# Editing a nanobody against an archaeal Roadblock/LC7 protein

Our target is a Roadblock/LC7 domain-containing protein from Archaea, possibly just one domain of it: MLERLFVDLVQHQGVIEATLFESDGFVLYTSSTNGRPPSLSTFEDCRKAMGTNDTMTLVMEEGYVLLRNTPLGILSVKCERAANLGSIRLTLDAISWT

Our starting binder is a nanobody: QVQLVESGGGLVQAGGSLRLSCTASGRVSSSFIFAWFRQAPGKERDRVSAINLYFGSIWYHDSVKGRFTISRDNAKNTVYLQMNSLKPEDTAVYYCAAIDYRTVRGPNGYDYWGQGTQVTVSS

Predicted starting complex, target first:
């Protein structure tokens, strides 16, 4: 179940939201509680930033966005500026996609 | 087992509108993703629109964005595709497809498919 894959991640201190996009931008999962899934332009920006890499970190004025290429698509994790990225990366690495 | 039945296809003039319906029966779940695909002669089957019933997310292919609207009536287990401002290049067989989002394996890896309904847009 997709929600179970992300429980530890979305509960991690400093994680604002997590979104899983399919290869064409369709949102499969989001932790957002406001009912507004991220836009297609957000997906295009994520995909462009990643290029051919499987992992990327975007540094923004308001914090960080961690990106991962996964078997189901691109996982985007929005983090606070004060977030412990090392700990969040370990949590991401622990996800079993099988 | 889930069975999908499409309806609402037909012949329409360019600029016209059609509304496709996809009614699901069997073990339908609130965790299903429904999608509309289309296949024109000699072309690959492409996803046109999708709706994730569990998260409420909606997706449109760029070629139909602003013209097509996907919607649902959960009480009837029915998903709709309202097609406006139709163009001759929209001519295709339209398929309804479904999958439980927990078993999704890519944009084209759907488990359940309807028989298809022909949409023909004349110039």
């Amino acid at each position: 179940m997709l929600e179970r894959l992300f429980v530890d991640l979305v509960q991690h201190q400093g994680v604002i939201e997590a979104t899983l996009f399919e290869s064409d931008g369709f949102v499969l999962y989001t932790s957002s509680t406001n009912g507004r899934p991220p836009s297609l332009s957000t997906f295009e920006d994520c995909r462009k930033a990643m290029g051919t890499n499987d992992t990327m970190t975007l540094v923004m004025e308001e914090g960080y966005v961690l990106l991962r290429n996964t078997p189901l698509g691109i996982l985007s994790v929005k983090c606070e500026r004060a977030a412990n990225l090392g700990s969040i990366r370990l949590t991401l690495d622990a996800i079993s996609w099988t | 087992q889930v069975q999908l039945v499409e309806s609402g296809g037909g012949l329409v003039q360019a600029g016209g509108s059609l509304r496709l319906s996809c009614t699901a029966s069997g073990r339908v779940s609130s965790s299903f993703i429904f999608a509309w695909f289309r296949q024109a002669p000699g072309k690959e089957r492409d996803r046109v629109s999708a709706i994730n019933l569990y998260f409420g997310s909606i997706w449109y292919h760029d070629s139909v964005k602003g013209r097509f609207t996907i919607s649902r009536d959960n009480a009837k287990n029915t998903v709709y595709l309202q097609m406006n401002s139709l163009k001759p290049e929209d001519t295709a067989v339209y398929y309804c497809a479904a999958i439980d989002y927990r078993t999704v394996r890519g944009p084209n890896g759907y488990d359940y498919w309807g028989q298809g309904t022909q949409v023909t847009v004349s110039s």

Residues are numbered sequentially along each chain, without an antibody numbering scheme. Every structure and binding change here is a computer prediction, not a laboratory observation.

Let's begin with the site. A target loop runs from E22 to V27, carrying the acidic E22 and D24 and the aromatic F26, and continues into a strand at L28, Y29 and T30. Nearby lie the target's first three residues, its P37 and L40, and its stretch from T70 to G73.

In the starting model, the binder surrounds target F26 with I33 from CDR1, R47 from the framework, and A50, N52 and W59 from CDR2. R47 also forms salt bridges with target E22 and D24. Binder F55 lies against the strand, while CDR3 reaches target M1, L2, E3 and L28.

Each trial edits the best design so far, which we call the parent sequence, and is compared with it.

## 1. Position 51

We start in CDR2 with I to N at position 51, which is expected to hurt. The isoleucine only grazes target F26, yet with asparagine the binder cannot be placed reliably. This position usually faces a nanobody's core, so a polar side chain may unsettle the support for CDR2. We keep I51.

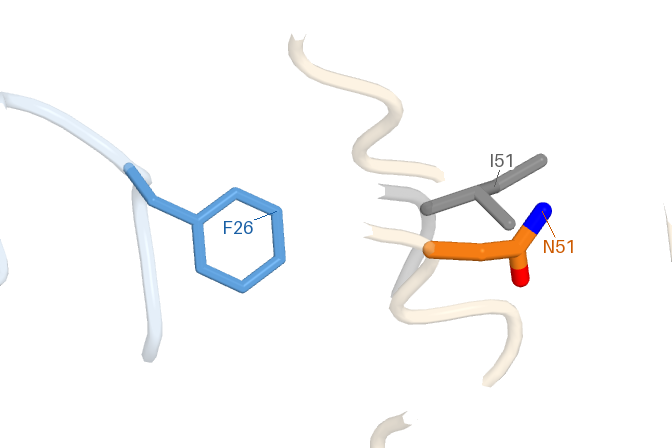
I to N at position 51 beside target F26, with the old side chain in gray, the new one in orange and the target in blue. Each close-up shows one of several predicted models, with close polar atoms joined by dashes; the text goes by what most predictions agree on, which may be fewer bonds.

## 2. Position 57

Also in CDR2, S to A at position 57 is favored by the calculation. Serine hydrogen-bonds to the backbone of target V27 and rests against V27 and P37. Alanine gives up the bond but keeps both neighbors. They are nonpolar, so a methyl group plausibly suits them better than a hydroxyl that must shed water. A57 enters the parent sequence.

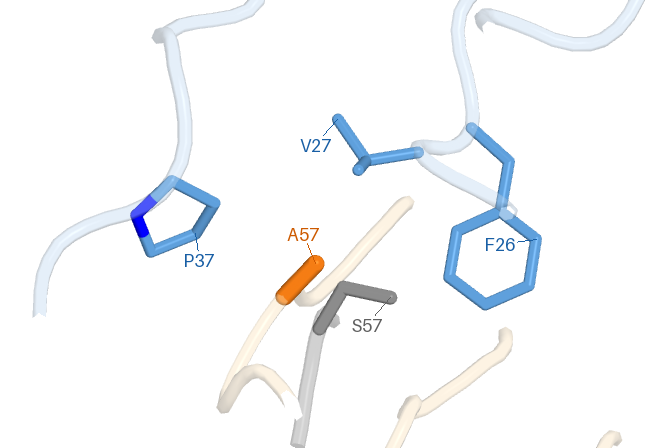
S to A at position 57, with target F26, V27 and P37.

## 3. Position 105

With R to Y at position 105, in CDR3, the nanobody is predicted to bind much more weakly. The arginine has only marginal contact with target L72, and the variant has no dependable pose. We have traded a flexible, charged chain for a neutral ring, but the contacts don't explain so large an effect. R105 stays.

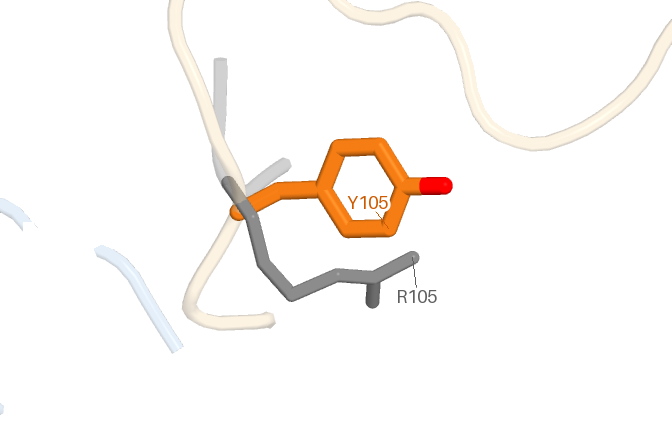
R to Y at position 105, with no target residue near enough to draw.

## 4. Position 59

Back in CDR2, W to K at position 59 is strongly disfavored by the calculation. Tryptophan does two jobs here: it lies against target D24 and F26, and it hydrogen-bonds to the D24 backbone. With lysine, no convincing complex emerges. A positive charge near an acidic loop sounds attractive, but it probably cannot replace a broad ring with a well-placed donor. We retain W59.

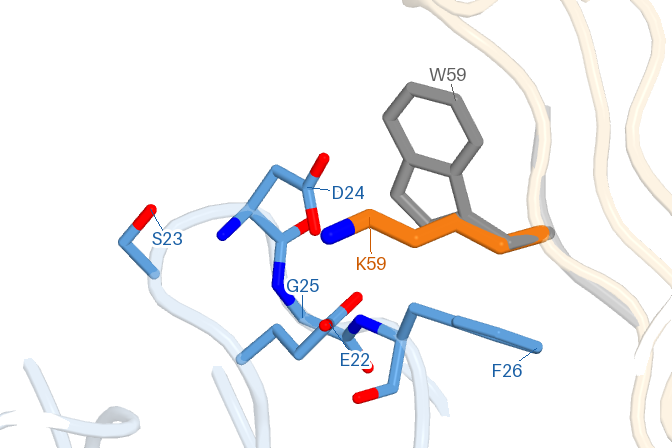
W to K at position 59, laid onto the parent sequence's pose, with target E22 through F26.

## 5. Position 56

G to Q at position 56, in CDR2, leaves predicted binding about the same. Glycine just brushes target P37, and glutamine finds no lasting partner. Elsewhere, binder Y54 gains a hydrogen bond to target E3, while R102 loses its backbone bond to target L2 and V104 leaves target L28. These shifts may roughly cancel. The parent sequence keeps its glycine.

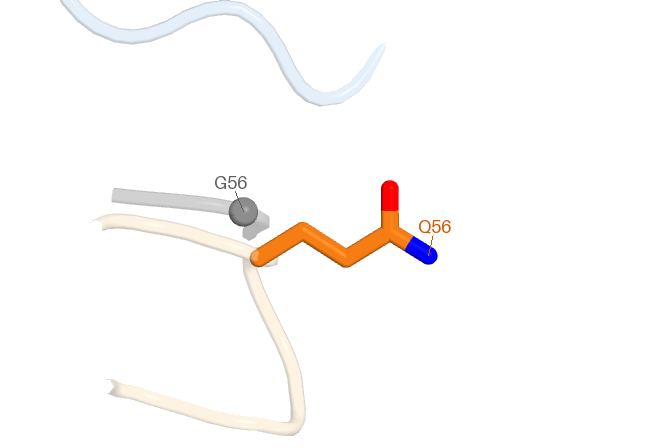
G to Q at position 56, with no target residue within drawing range.

## 6. Positions 28, 106 and 107

Now we combine V to I at position 28 in CDR1 with G to Y at position 106 and P to Q at position 107 in CDR3. Together they are expected to hurt. Beforehand, binder V28 has no stable target contact, G106 skims target L72, and P107 skims target E22. Afterward the binder's placement is uncertain, so we can neither read new contacts nor blame a particular edit. The set is dropped.

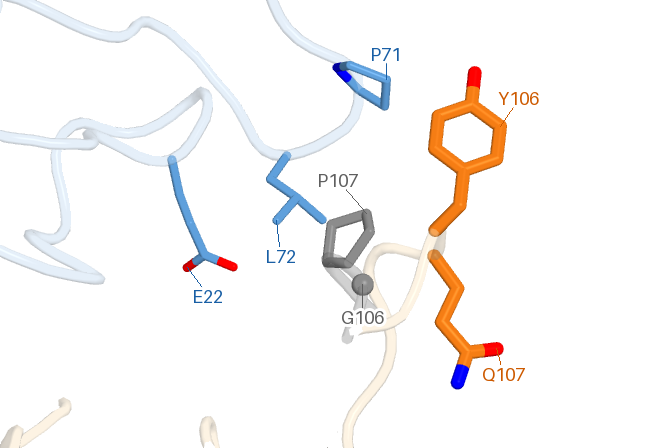
G to Y at position 106 and P to Q at position 107, with target E22, P71 and L72.

## 7. Positions 56, 57 and 59

This trial makes three CDR2 edits: G to L at position 56, A to F at position 57 and W to P at position 59. The calculation disfavors them heavily, and gives no trustworthy pose.

G56 hardly meets target P37, but A57 sits against target V27 and P37, where phenylalanine may be too large. Proline removes the ring that engages target D24 and F26, and could distort the backbone too. Any of these might contribute, and none is carried forward.

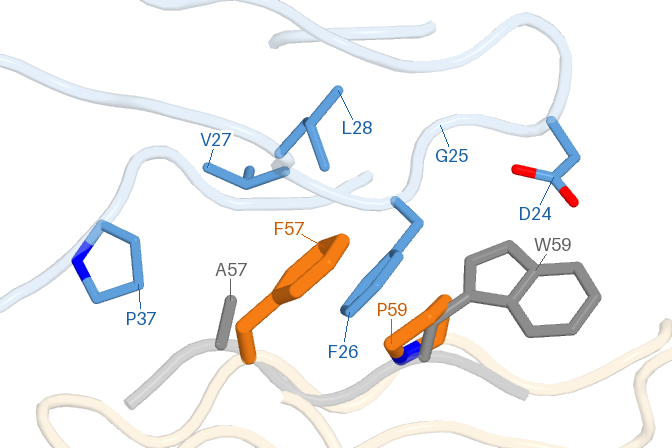
A to F at position 57 and W to P at position 59, laid onto the parent sequence's pose, with target D24 through L28 and P37.

## 8. Position 110

In CDR3, Y to H at position 110 is expected to hurt a great deal. The tyrosine makes only glancing contact with target F26, and the histidine variant settles into no clear binding arrangement. Direct contact explains little here. Perhaps the larger ring helps hold CDR3 in shape. We stay with Y110.

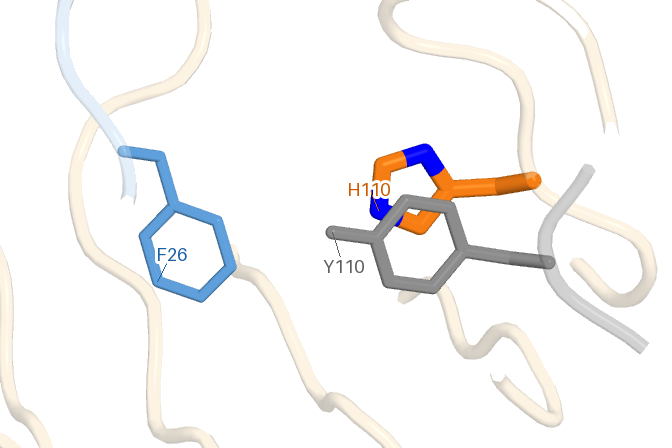
Y to H at position 110, with target F26.

## 9. Positions 59, 102 and 105

Take W to K at position 59 in CDR2, together with R to L at position 102 and R to W at position 105 in CDR3. This variant is predicted to bind far more weakly, and its pose is unresolved.

In the parent sequence, W59 holds target D24 and F26, and R105 lightly touches target L72. R102 lies against target M1 and E3 and makes a backbone-to-backbone hydrogen bond with L2. The lysine edit is already strongly disfavored alone, so we learn little about the other two. All three are discarded.

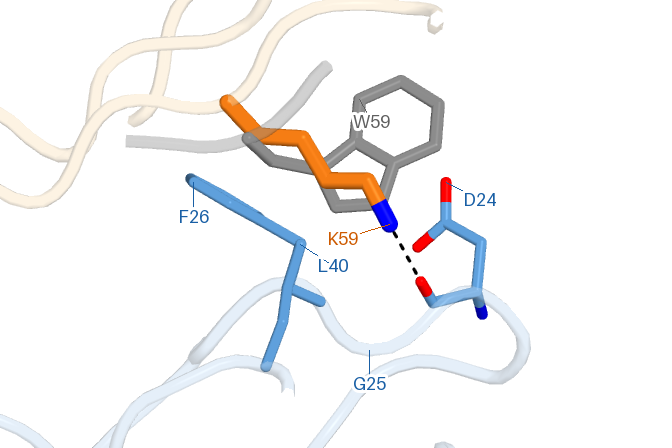
W to K at position 59, with target D24, G25, F26 and L40.

## 10. Position 57

A to M at position 57 is sharply disfavored by the calculation. Alanine fits against target V27 and P37, whereas methionine leaves the complex without a reliable geometry. Both side chains are nonpolar, which suggests that the difficulty is methionine's length. A57 remains.

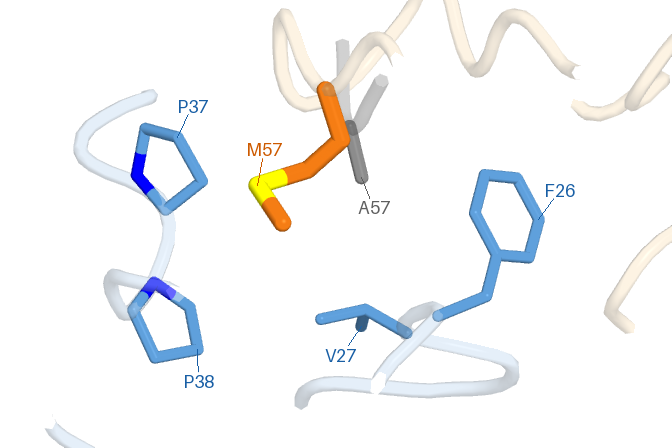
A to M at position 57, with target F26, V27, P37 and P38.

## 11. Position 57

With A to H at position 57, the design is predicted to bind more weakly. Histidine keeps alanine's contacts with target V27 and P37, adds F26, and hydrogen-bonds to the V27 backbone. Meanwhile, binder R102 loses its backbone bond to target L2.

Notice that extra local contacts need not mean a better design. Accommodating a larger, polar ring may cost more than those contacts return. We again keep alanine.

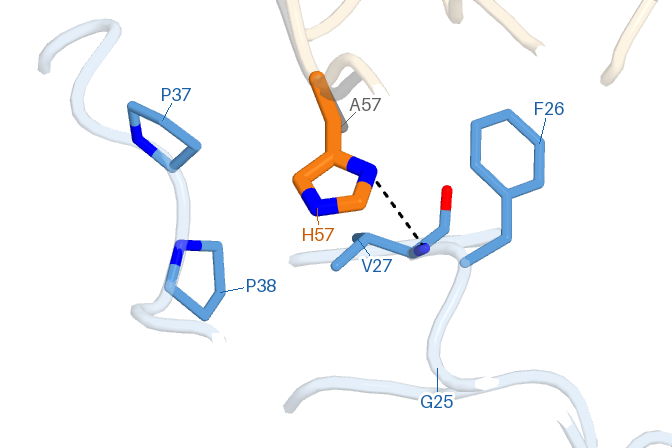
A to H at position 57, with target G25, F26, V27, P37 and P38.

## 12. Positions 33, 50 and 51

Here we have I to L at position 33 in CDR1, with A to P at position 50 and I to L at position 51 in CDR2. The combination is expected to hurt badly.

I33 and A50 both press against target F26, with I51 at the fringe, and the variant cannot be positioned with confidence. The leucines preserve hydrophobicity but change shape, while proline may disrupt the binder's strand. The surface that receives F26 is plausibly deformed, though we cannot say by which edit. The parent sequence stands.

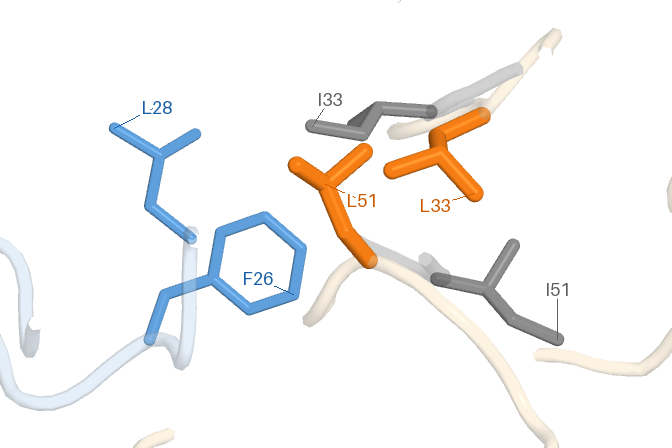
I to L at position 33 and I to L at position 51, laid onto the parent sequence's pose, with target F26 and L28.

## 13. Position 108

N to G at position 108, in CDR3, is expected to help. Neither residue holds a steady contact with the target, so we look elsewhere. Binder Y101 moves its hydrogen bond from target E3 to the L28 backbone, Y54 picks up a bond to E3, and P107 settles against target E22. Target V27 loses its backbone bond to binder N52 and its packing with A57.

Glycine allows backbone angles that other residues resist, so it may let CDR3 sit more comfortably. G108 joins the parent sequence.

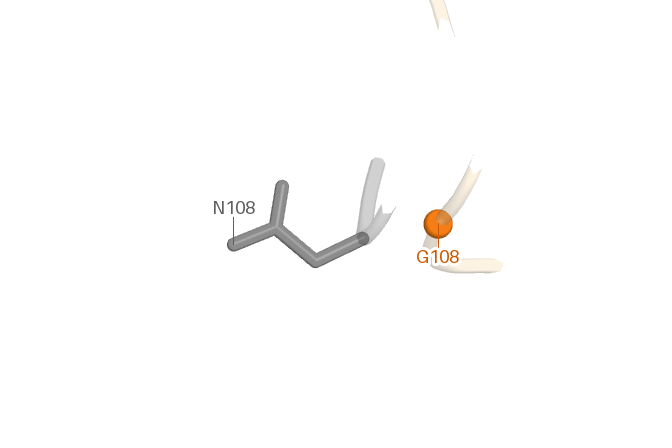
N to G at position 108, with no target residue close enough to show.

## 14. Positions 106, 107 and 109

Staying in CDR3, we make G to Y at position 106, P to Q at position 107 and G to S at position 109. The result is predicted to bind much more tightly, and all three enter the parent sequence.

The clearest contact change is at 107. Proline rests against target E22, L28 and L72. Glutamine keeps L72 and hydrogen-bonds to the backbones of target S23 and P71, and to the S23 side chain. Its amide can both donate and accept, which suits the polar edges of these two loops.

At 106, glycine brushes target L28 and L72, and tyrosine brushes only L72. Position 109 has no persistent contact either way. Elsewhere, binder N52 gains bonds to the backbones of target V27 and L28, and A57 regains V27. Binder Y54 and Y101 lose their bonds to target E3 and L28, respectively.

It is tempting to credit Q107, but no variant isolates it. The same edits at 106 and 107 belong to the disfavored set in trial 6. The difference could lie in G108, S109 or the absence of the edit at binder position 28.

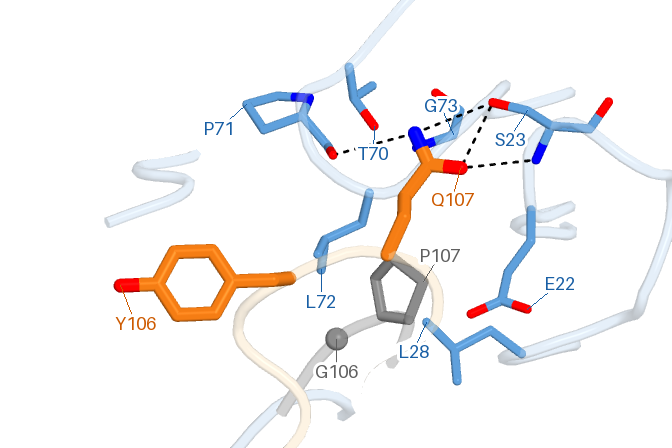
P to Q at position 107 and G to Y at position 106, with target E22, S23, L28 and T70 through G73.

## 15. Position 56

In CDR2, G to Y at position 56 is strongly disfavored by the calculation. Where glycine scarcely reaches target P37, tyrosine lies against target G35, and binder Y101 gains a hydrogen bond to target E3. Those gains don't explain the outcome. Glutamine makes little difference here in an earlier parent sequence, so the trouble may be the bulky ring more than the loss of glycine. G56 is retained.

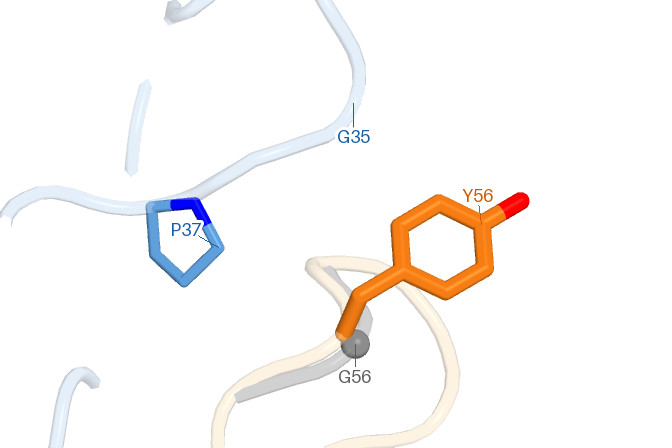
G to Y at position 56, with target G35 and P37.

## 16. Positions 101, 105 and 110

Within CDR3, we combine Y to V at position 101, R to F at position 105 and Y to F at position 110. The design is predicted to bind far more weakly, with no well-defined pose.

Y101 normally leans on target L2, which valine may be too short to reach. R105 and Y110 only graze target L72 and F26, respectively, but both positions are sensitive to other single edits. We cannot separate the effects, and the parent sequence is unchanged.

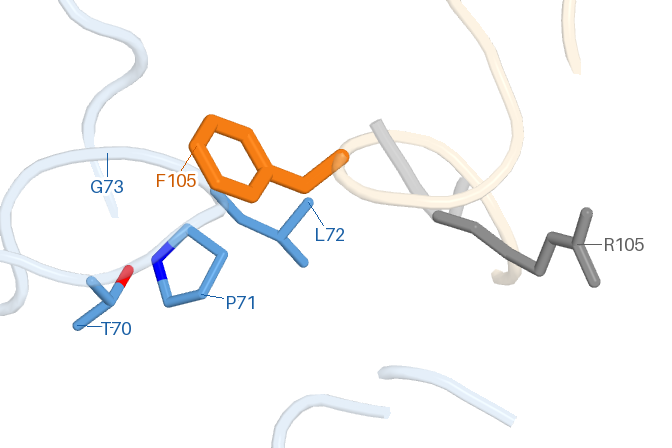
R to F at position 105, laid onto the parent sequence's pose, with target T70 through G73.

## The resulting design

The best design overall comes from trial 14: QVQLVESGGGLVQAGGSLRLSCTASGRVSSSFIFAWFRQAPGKERDRVSAINLYFGAIWYHDSVKGRFTISRDNAKNTVYLQMNSLKPEDTAVYYCAAIDYRTVRYQGSYDYWGQGTQVTVSS

It carries A57, Y106, Q107, G108 and S109. Its interface is modelled with confidence, and it is predicted to bind much more tightly than the starting nanobody.

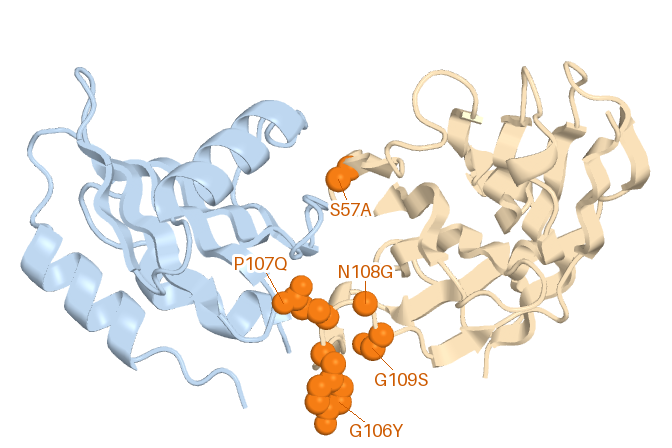
The whole final complex, with the target in pale blue, the binder in pale orange and the side chains that differ from the start as orange spheres.

## What this target wants from a binder

The predictions favor a close-fitting surround for target F26, built from binder I33, R47, A50, N52 and W59. Position 47 supplies a positive charge for target E22 and D24, position 52 an amide for the target backbone, and position 59 a large ring that also donates a hydrogen bond. Beside target V27 and P37, small, nonpolar alanine is the preferred residue among those tried at 57.

Around that center, the favored design covers the target strand with nonpolar F55 and V104, and meets the target's N-terminus with Y101, R102 and T103. Its polar Q107 links target S23 and P71, a feature favored in the company of Y106, G108 and S109 and never tested alone.

The predictions argue against lysine at binder position 59, larger side chains at 57, tyrosine at 56 and asparagine at 51. They also favor leaving binder R105 and Y110 in place: both hardly touch the target, yet the replacements tried are expected to hurt greatly.